Student: One tryptophan stands out on a small protein: it is the only one in the chain, and it lies on the face that a designed 87-residue minibinder is modelled to cover. The target is a MoaD family protein from Vulcanisaeta.
Target sequence: MRIKVKFFGDLYELVGAFRIELETPNGLSIRDLIDLISHTFNPKFAEAVLDGDGRLRGEYVVLVNGKAIEWLNGLATKLNDNDEVVFLPPAEGG
Starting binder sequence: GVRLEEVDFLGDPLDEEIRRRVLRFARRLLREVRREGLRHARLVGPVRDGIRLVAYYMPDPLDDEYVVTVVVYEGRDIRLVTYRVVE

Computed backbone of the complex, before any changes:
């Protein structure tokens, strides 16, 4: 399946791109996507967005088609073909 | 001159008054970027009427052009408005 991913702030700097398109296996979760991005672009990506327990860090936000994953299935949220995923860094902290 | 053209929108619709506020905020960041010659930048606005705006200026590698994205935080609702920098 094909998905679109966007990055802002420090995450844009880690990945080196504002947006990418990825071909992925069907049924990829957000957690799997984070690992895929880290492996493909920068191993520090997962370290930036996940804590030591594998939870999304504090004020980072992940959207699927405009909806925050906290309203879906969290990091276990499964993606569908043509989904758009956005990784937002904390709004504050300059 | 230089103008902003909306090219993408993500999330629940915004009413017209908020859309005008978003565009003004995006223009503010663009003016600062051009004055200082920045290649990428961020502008964080204060919370007003329950809404916080954060704008990002960065190159879009797919189009080889610059974009301004404004993230609109309204409680649990988050929307993104992306403008292309034209001319």
């Amino acid at each position: 399946m094909r998905i679109k991913v966007k990055f802002f702030g420090d995450l844009y700097e880690l990945v080196g791109a504002f947006r990418i398109e990825l071909e992925t296996p069907n049924g990829l979760s957000i957690r799997d996507l984070i690992d895929l991005i880290s492996h493909t672009f920068n191993p520090k990506f997962a370290e930036a967005v996940l804590d030591g327990d594998g939870r999304l860090r504090g004020e980072y936000v992940v959207l699927v088609n405009g909806k925050a994953i906290e309203w879906l299935n969290g990091l276990a949220t499964k993606l569908n073909d043509n989904d758009e995923v956005v990784f937002l860094p904390p709004a504050e902290g300059g | 001159g230089v103008r902003l053209e909306e090219v993408d929108f993500l999330g629940d619709p915004l009413d017209e008054e908020i859309r005008r506020r978003v565009l003004r905020f995006a223009r503010r960041l663009l003016r600062e970027v051009r004055r200082e010659g920045l290649r990428h930048a961020r502008l964080v606005g204060p919370v007003r009427d329950g809404i916080r705006l954060v704008a990002y200026y960065m190159p879009d590698p797919l189009d080889d052009e610059y974009v301004v994205t404004v993230v609109v935080y309204e409680g649990r609702d988050i929307r993104l408005v992306t403008y292309r920098v034209v001319e």
What surrounds that tryptophan, Trp71?

Tutor: The target's site is mixed. It has greasy side chains such as Phe8, Phe18 and Val86, positive ones in Lys6 and Arg19, negative ones in Glu84 and Glu92, and a flexible-looking tail ending in glycines. Every structure and every verdict here is a model's computed opinion of the interface, not a laboratory measurement.

Student: The starting design is the current lead, then. Take R52D, on the binder's strand 3. Would it bind the target less well than the current lead?

Tutor: Yes, less well, by prediction. The binder's Arg52 forms a salt bridge with the target's Glu92, and Asp52 makes no steady contact. The likely reason is charge: an acid facing Glu92 should repel where arginine attracts. The lead stays as it is.

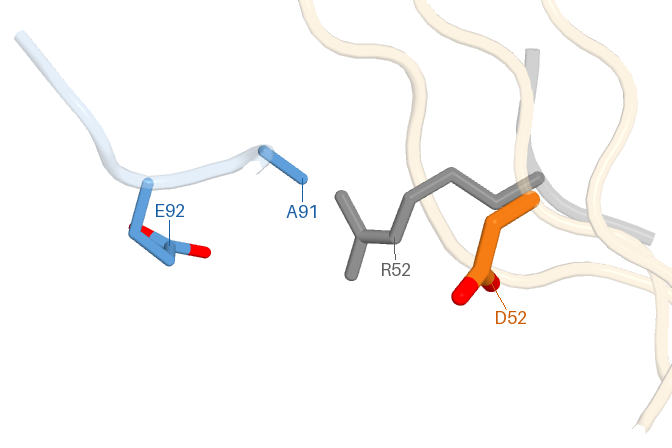
R52D on the binder, with the old side chain in gray, the new one in orange and the target's Ala91 and Glu92 in blue. Throughout, dashed lines are the polar contacts of just the one model drawn; the description keeps to bonds found in a majority of the models.

Student: Is Y56K, also on strand 3, harmful or helpful?

Tutor: Harmful, apparently, and the predicted drop is large. Tyr56 packs against the target's Phe8 and Gly9. With Lys56 the model settles on no reliable placement, so new contacts can't be read. Plausibly, a charged, flexible chain is a poor substitute for an aromatic ring beside Phe8. The mutation is dropped.

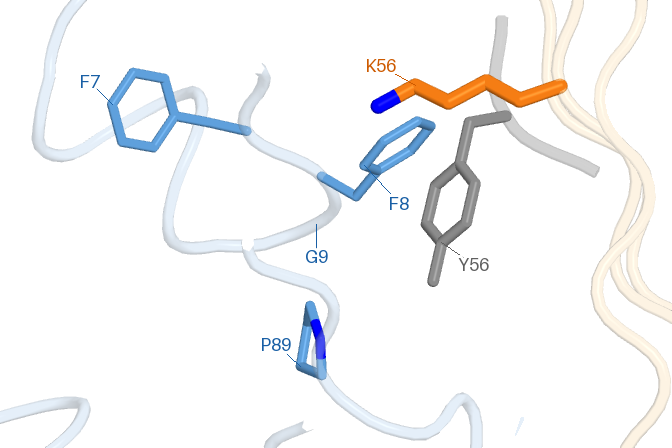
Y56K on the binder, near the target's Phe7, Phe8, Gly9 and Pro89.

Student: Is the D60E + D63S + L80A variant a stronger binder than the current lead?

Tutor: No, it is predicted to be far weaker, and the lead is unchanged. Asp60 and Asp63 both form salt bridges with the target's Arg19, and Asp60 also packs on Phe18. Leu80, on strand 5, packs on Phe8 and Val86. The variant's placement is too uncertain to show what replaces these. D63S removes a charge and L80A removes bulk, so either could hurt, but this round can't divide the blame.

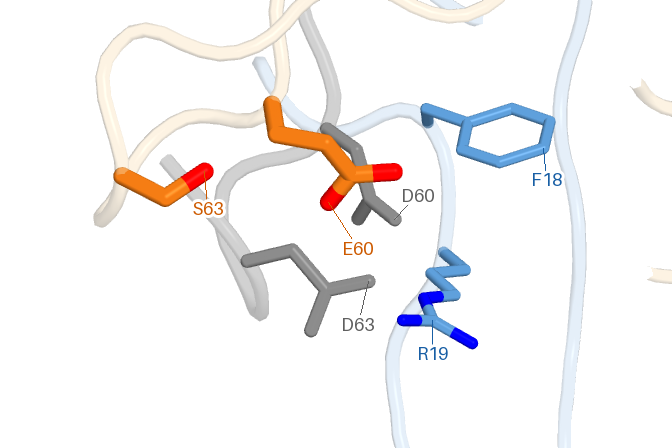
D60E and D63S, with the variant laid onto the earlier design's pose, near the target's Phe18 and Arg19.

Student: Does P61S, in the loop after strand 3, leave the target bound more firmly than the current lead does?

Tutor: Yes, more firmly, according to the prediction. Pro61 only grazes Ala17, Phe18 and Arg19 of the target. Ser61 packs on Ala17, and its side chain hydrogen-bonds to the backbone of Arg19. Serine's polar side chain, which proline lacks, probably makes the difference. P61S is carried forward.

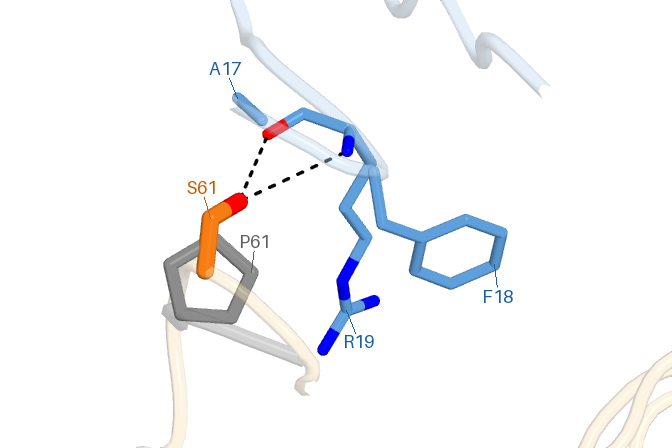
P61S on the binder, near the target's Ala17, Phe18 and Arg19.

Student: Does V44E + T69S + R79K lose or gain affinity relative to this new lead?

Tutor: It loses affinity, with a large predicted drop, so P61S remains the lead. Glu44 sits loosely near Ala91 and Glu92 of the target, where its negative charge may be unwelcome. Ser69 still packs on Phe8, as Thr69 does, and residue 79 has no steady contact either way. Ser61 loses its hydrogen bond, while Leu10 and Thr82 pick up packing on Glu84 and Phe18. No single mutation can be held responsible.

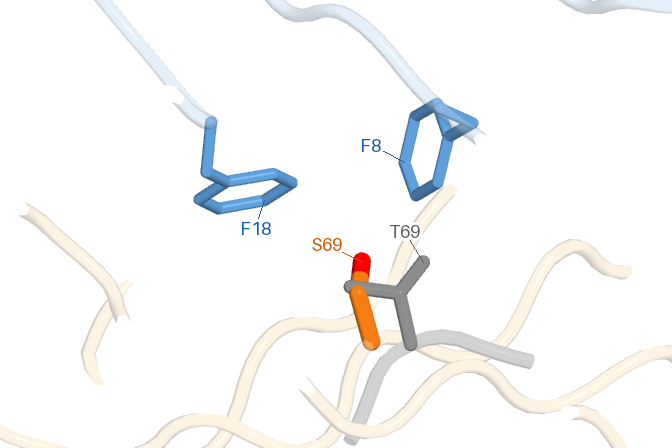
T69S on the binder, near the target's Phe8 and Phe18.

Student: Back to the tryptophan. Would R76D, in the loop before strand 5, bind less well than the current lead?

Tutor: No, about as well, by prediction. Arg76 packs on the target's Trp71, and so does Asp76. Contact with the ring seems to matter more here than the sign of the charge. With no gain, the lead keeps Arg76.

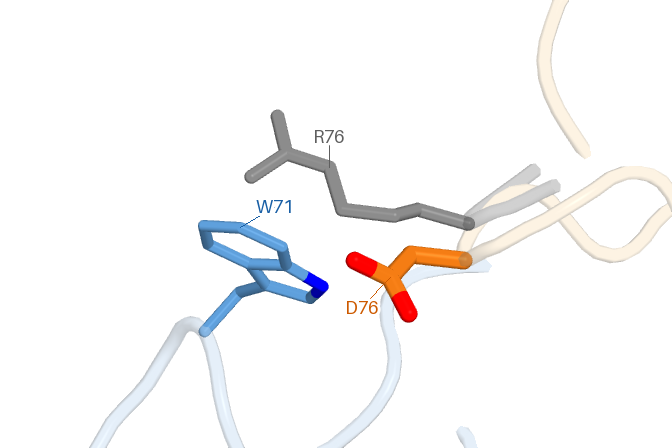
R76D on the binder, beside the target's Trp71.

Student: Is D8T, on strand 1, harmful or helpful?

Tutor: Harmful, apparently, in the model's ranking. Asp8 has a salt bridge with the target's Lys6 but also lies near Glu84, a like charge. Thr8 escapes that repulsion yet only brushes Lys6. The lost attraction presumably outweighs the relief. Asp8 stays.

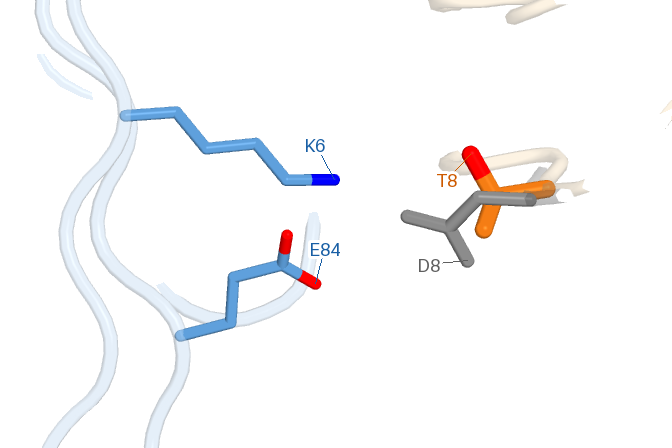
D8T on the binder, near the target's Lys6 and Glu84.

Student: Is the R76G variant a stronger binder than the current lead?

Tutor: No, it is predicted to be weaker. Gly76 hardly meets Trp71, which Arg76 covers. Glycine has no side chain to lay on the ring, which fits with aspartate being tolerated at the same position. Elsewhere Val54 gains packing on Ala91 and Leu80 loses its packing on Val86. Arg76 is kept.

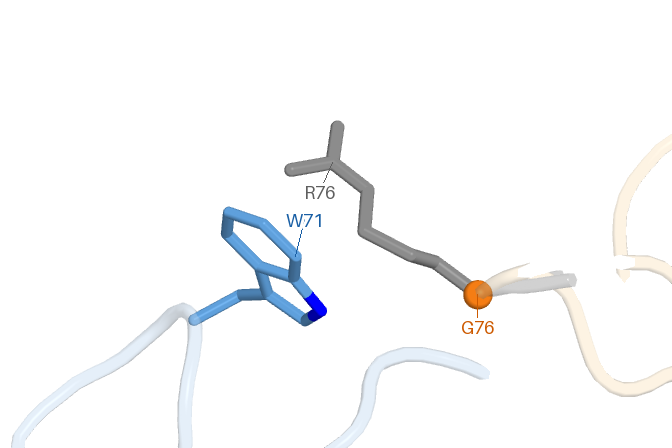
R76G on the binder, beside the target's Trp71.

Student: Does R42Y, on strand 2, leave the target bound more firmly than the current lead does?

Tutor: No, less firmly, the prediction says. Arg42's side chain hydrogen-bonds to the backbone of the target's Gly93; Tyr42 finds no steady contact. Tyrosine, though polar at its tip, seems unable to replace that bond. The lead stands.

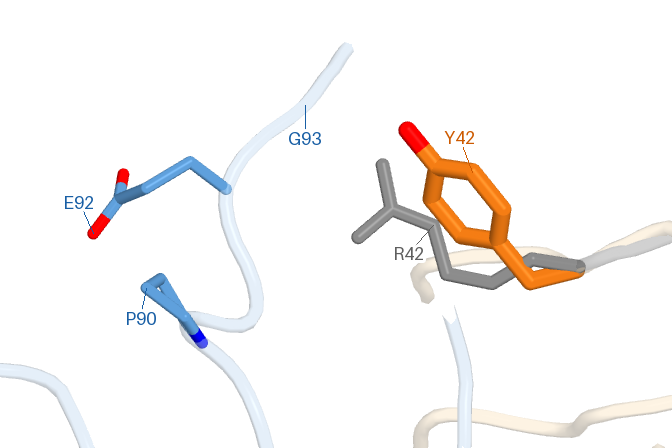
R42Y on the binder, near the target's Pro90, Glu92 and Gly93.

Student: Does L62D, right beside Ser61, lose or gain affinity?

Tutor: Neither, as far as the model can tell. That is puzzling, because Leu62 packs on the target's Arg19 and Asp62 has no steady contact, while Ser61 loses both its packing on Ala17 and its hydrogen bond to Arg19. The contacts don't explain why the ranking holds. Leu62 remains in the lead.

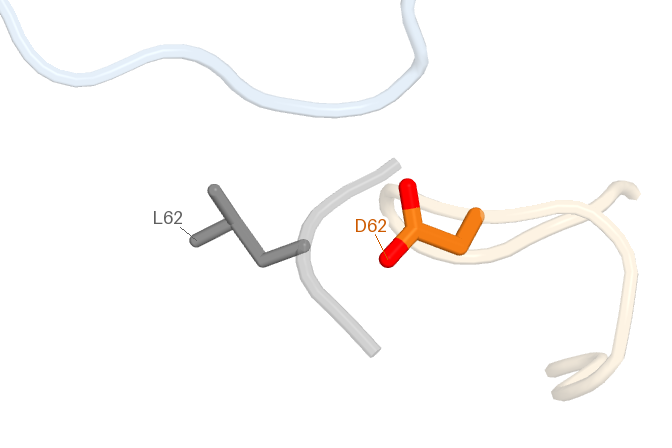
L62D, with the old binder laid onto the new pose and no target residue near enough to be drawn.

Student: Would Y56N + L62N + Y73F bind less well than the current lead?

Tutor: Yes, far less well, by prediction. In this lead Tyr56 packs on Phe8, Gly9 and Pro89 of the target; Asn56 keeps only Phe8. Asn62 loses Arg19, Ser61 loses its contacts too, and Phe73 still packs on Ala91, as Tyr73 does. Losing the ring at 56 is a reasonable suspect, given Y56K, but the three mutations aren't separated. None is adopted.

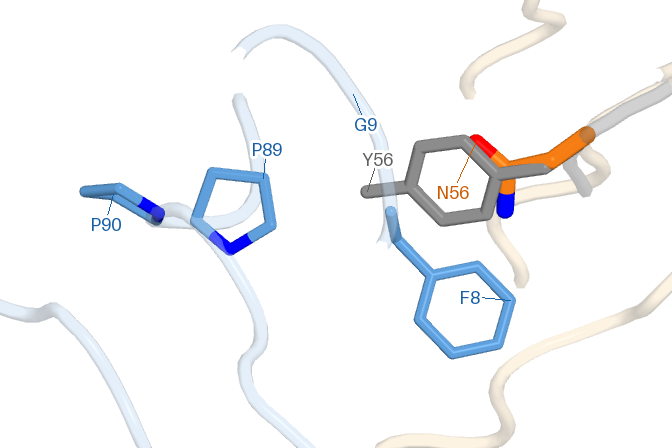
Y56N on the binder, near the target's Phe8, Gly9, Pro89 and Pro90.

Student: Is T69V, on strand 4, harmful or helpful?

Tutor: Helpful, apparently, so it joins P61S in a new predicted lead. Thr69 packs on the target's Phe8; Val69 packs on both Phe8 and Phe18. Valine swaps a hydroxyl for a methyl, which probably suits two greasy rings better. Val54 also gains packing on Ala91.

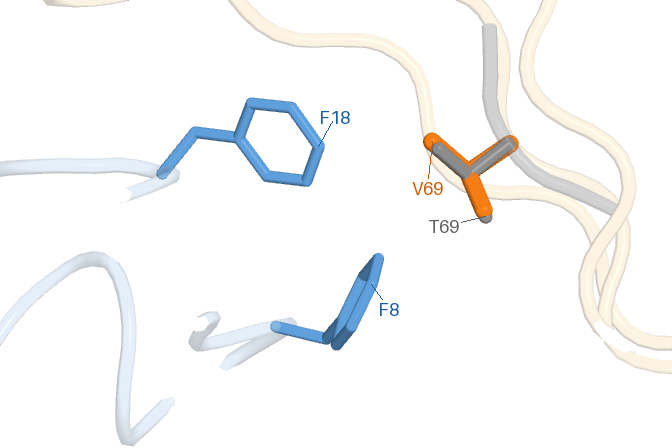
T69V on the binder, near the target's Phe8 and Phe18.

Student: Is the Y56W + D60S + R76K variant a stronger binder than that lead?

Tutor: No, it is predicted to be far weaker. Trp56 still packs on Phe8 and Gly9 and adds Pro89, and Lys76 still covers Trp71. Ser60, however, has no steady contact, where Asp60 packs on Phe18 and pairs with Arg19. The lost charge is the likeliest culprit, though unproven in a triple. Leu62 and Ile78 also lose packing, on Arg19 and Val61. The lead is unchanged.

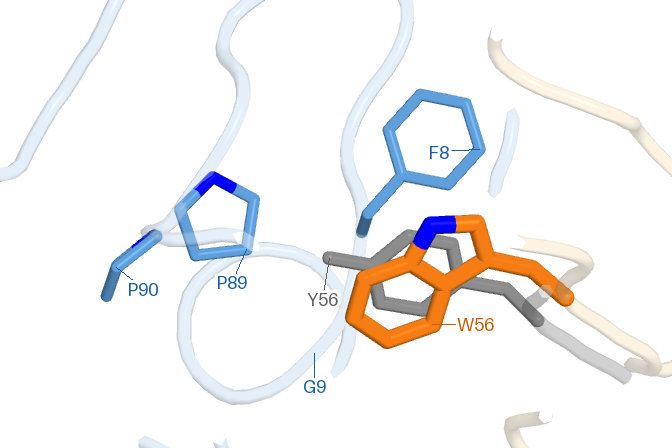
Y56W on the binder, near the target's Phe8, Gly9, Pro89 and Pro90.

Student: Does R39P, in a loop, leave the target bound more firmly than the current lead does?

Tutor: No, far less firmly in the model's view. Neither Arg39 nor Pro39 steadily touches the target, so direct contact can't explain it. Tyr66 and Val68 gain contacts with Phe18, Arg19 and Phe8, while Val54, Ser61 and Leu62 lose theirs. Proline stiffens a backbone, so an altered binder shape is possible. Arg39 stays for now.

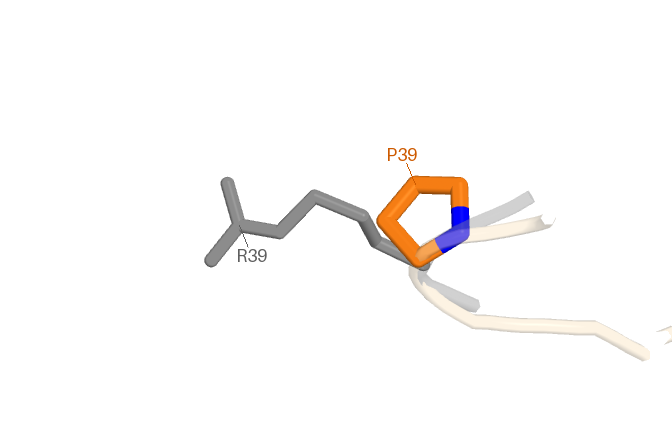
R39P on the binder, with no target residue near enough to be drawn.

Student: Does F9H + R39P + P59Y lose or gain affinity?

Tutor: It gains affinity, by prediction, and all three mutations enter the lead. Residues 9 and 39 still have no steady contact with the target. Tyr59's backbone hydrogen-bonds to the target's Tyr12, where Pro59 only grazes Tyr12 and Phe18; Ser61 loses its packing on Ala17. That new bond can't be the whole story, since Pro59 makes it too in the poor Y56W + D60S + R76K variant. Pro39 is evidently tolerable in this company, but which partner helps is unknown.

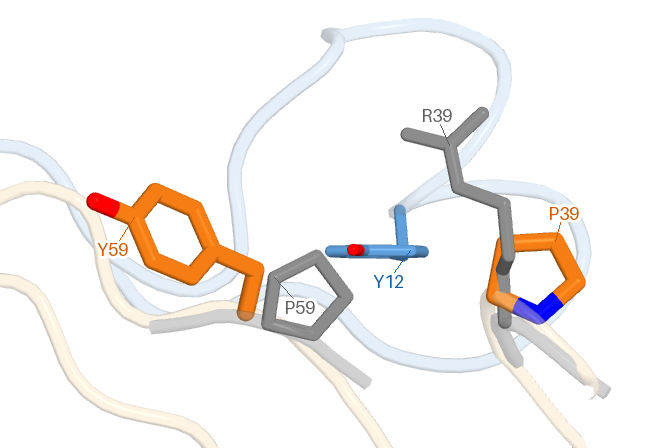
P59Y and R39P on the binder, near the target's Tyr12.

Student: Would L80H, on strand 5, bind less well than the current lead?

Tutor: Yes, far less well, by prediction. Leu80 packs on Phe8 and Val86 of the target, and His80 has no steady contact. A more polar ring is probably a poor match for that greasy patch. Leu10, His40 and Val54 lose packing as well. Leu80 stays.

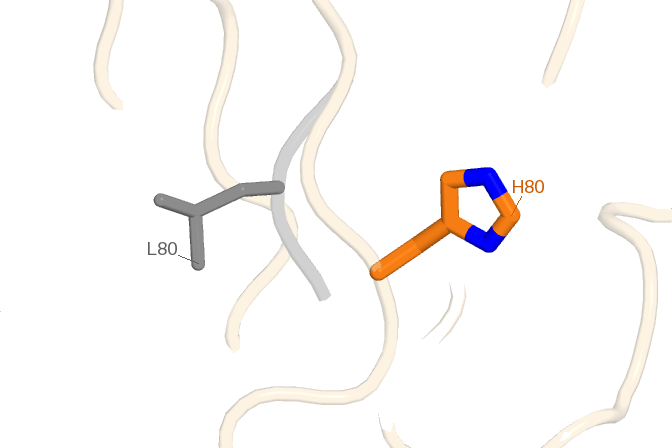
L80H, with the old binder laid onto the new pose and no target residue near enough to be drawn.

Student: Which design comes out best overall?

Tutor: The one carrying P61S, T69V, F9H, R39P and P59Y, which is predicted to be far better than the start.
Final binder sequence: GVRLEEVDHLGDPLDEEIRRRVLRFARRLLREVRREGLPHARLVGPVRDGIRLVAYYMYDSLDDEYVVVVVVYEGRDIRLVTYRVVE

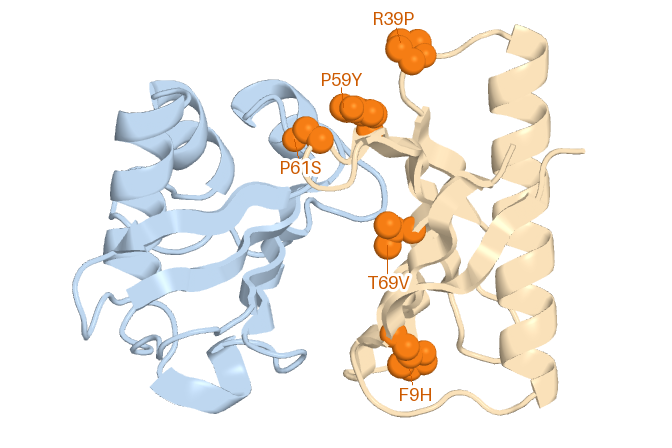
The whole final complex, with the target in pale blue, the binder in pale orange and the side chains that differ from the start as orange spheres.

Student: So what does this target want from a binder?

Tutor: The predictions favor a greasy centre ringed by matched charges. For Phe8, Phe18 and Val86, they favor leucine at 80 over histidine and valine at 69 over threonine. At 56 they favor tyrosine over lysine; asparagine and tryptophan appear only in poor combinations, so they remain unsettled.

Around that centre, they favor Asp8 for Lys6, Arg52 for Glu92 and Arg42 for the backbone of Gly93. Asp60 and Asp63 both pair with Arg19 and look worth keeping, though they are only ever changed alongside other residues. Trp71 wants a side chain over it: arginine or aspartate serves, glycine doesn't, and lysine is untested alone.

Serine is favored over proline at 61, yet its contacts come and go, and the final model shows no steady one. What to avoid is an acid facing Glu92, a charged or polar group against the phenylalanines, and proline at 39 without its accompanying changes. Whether any of these designs truly binds remains unknown.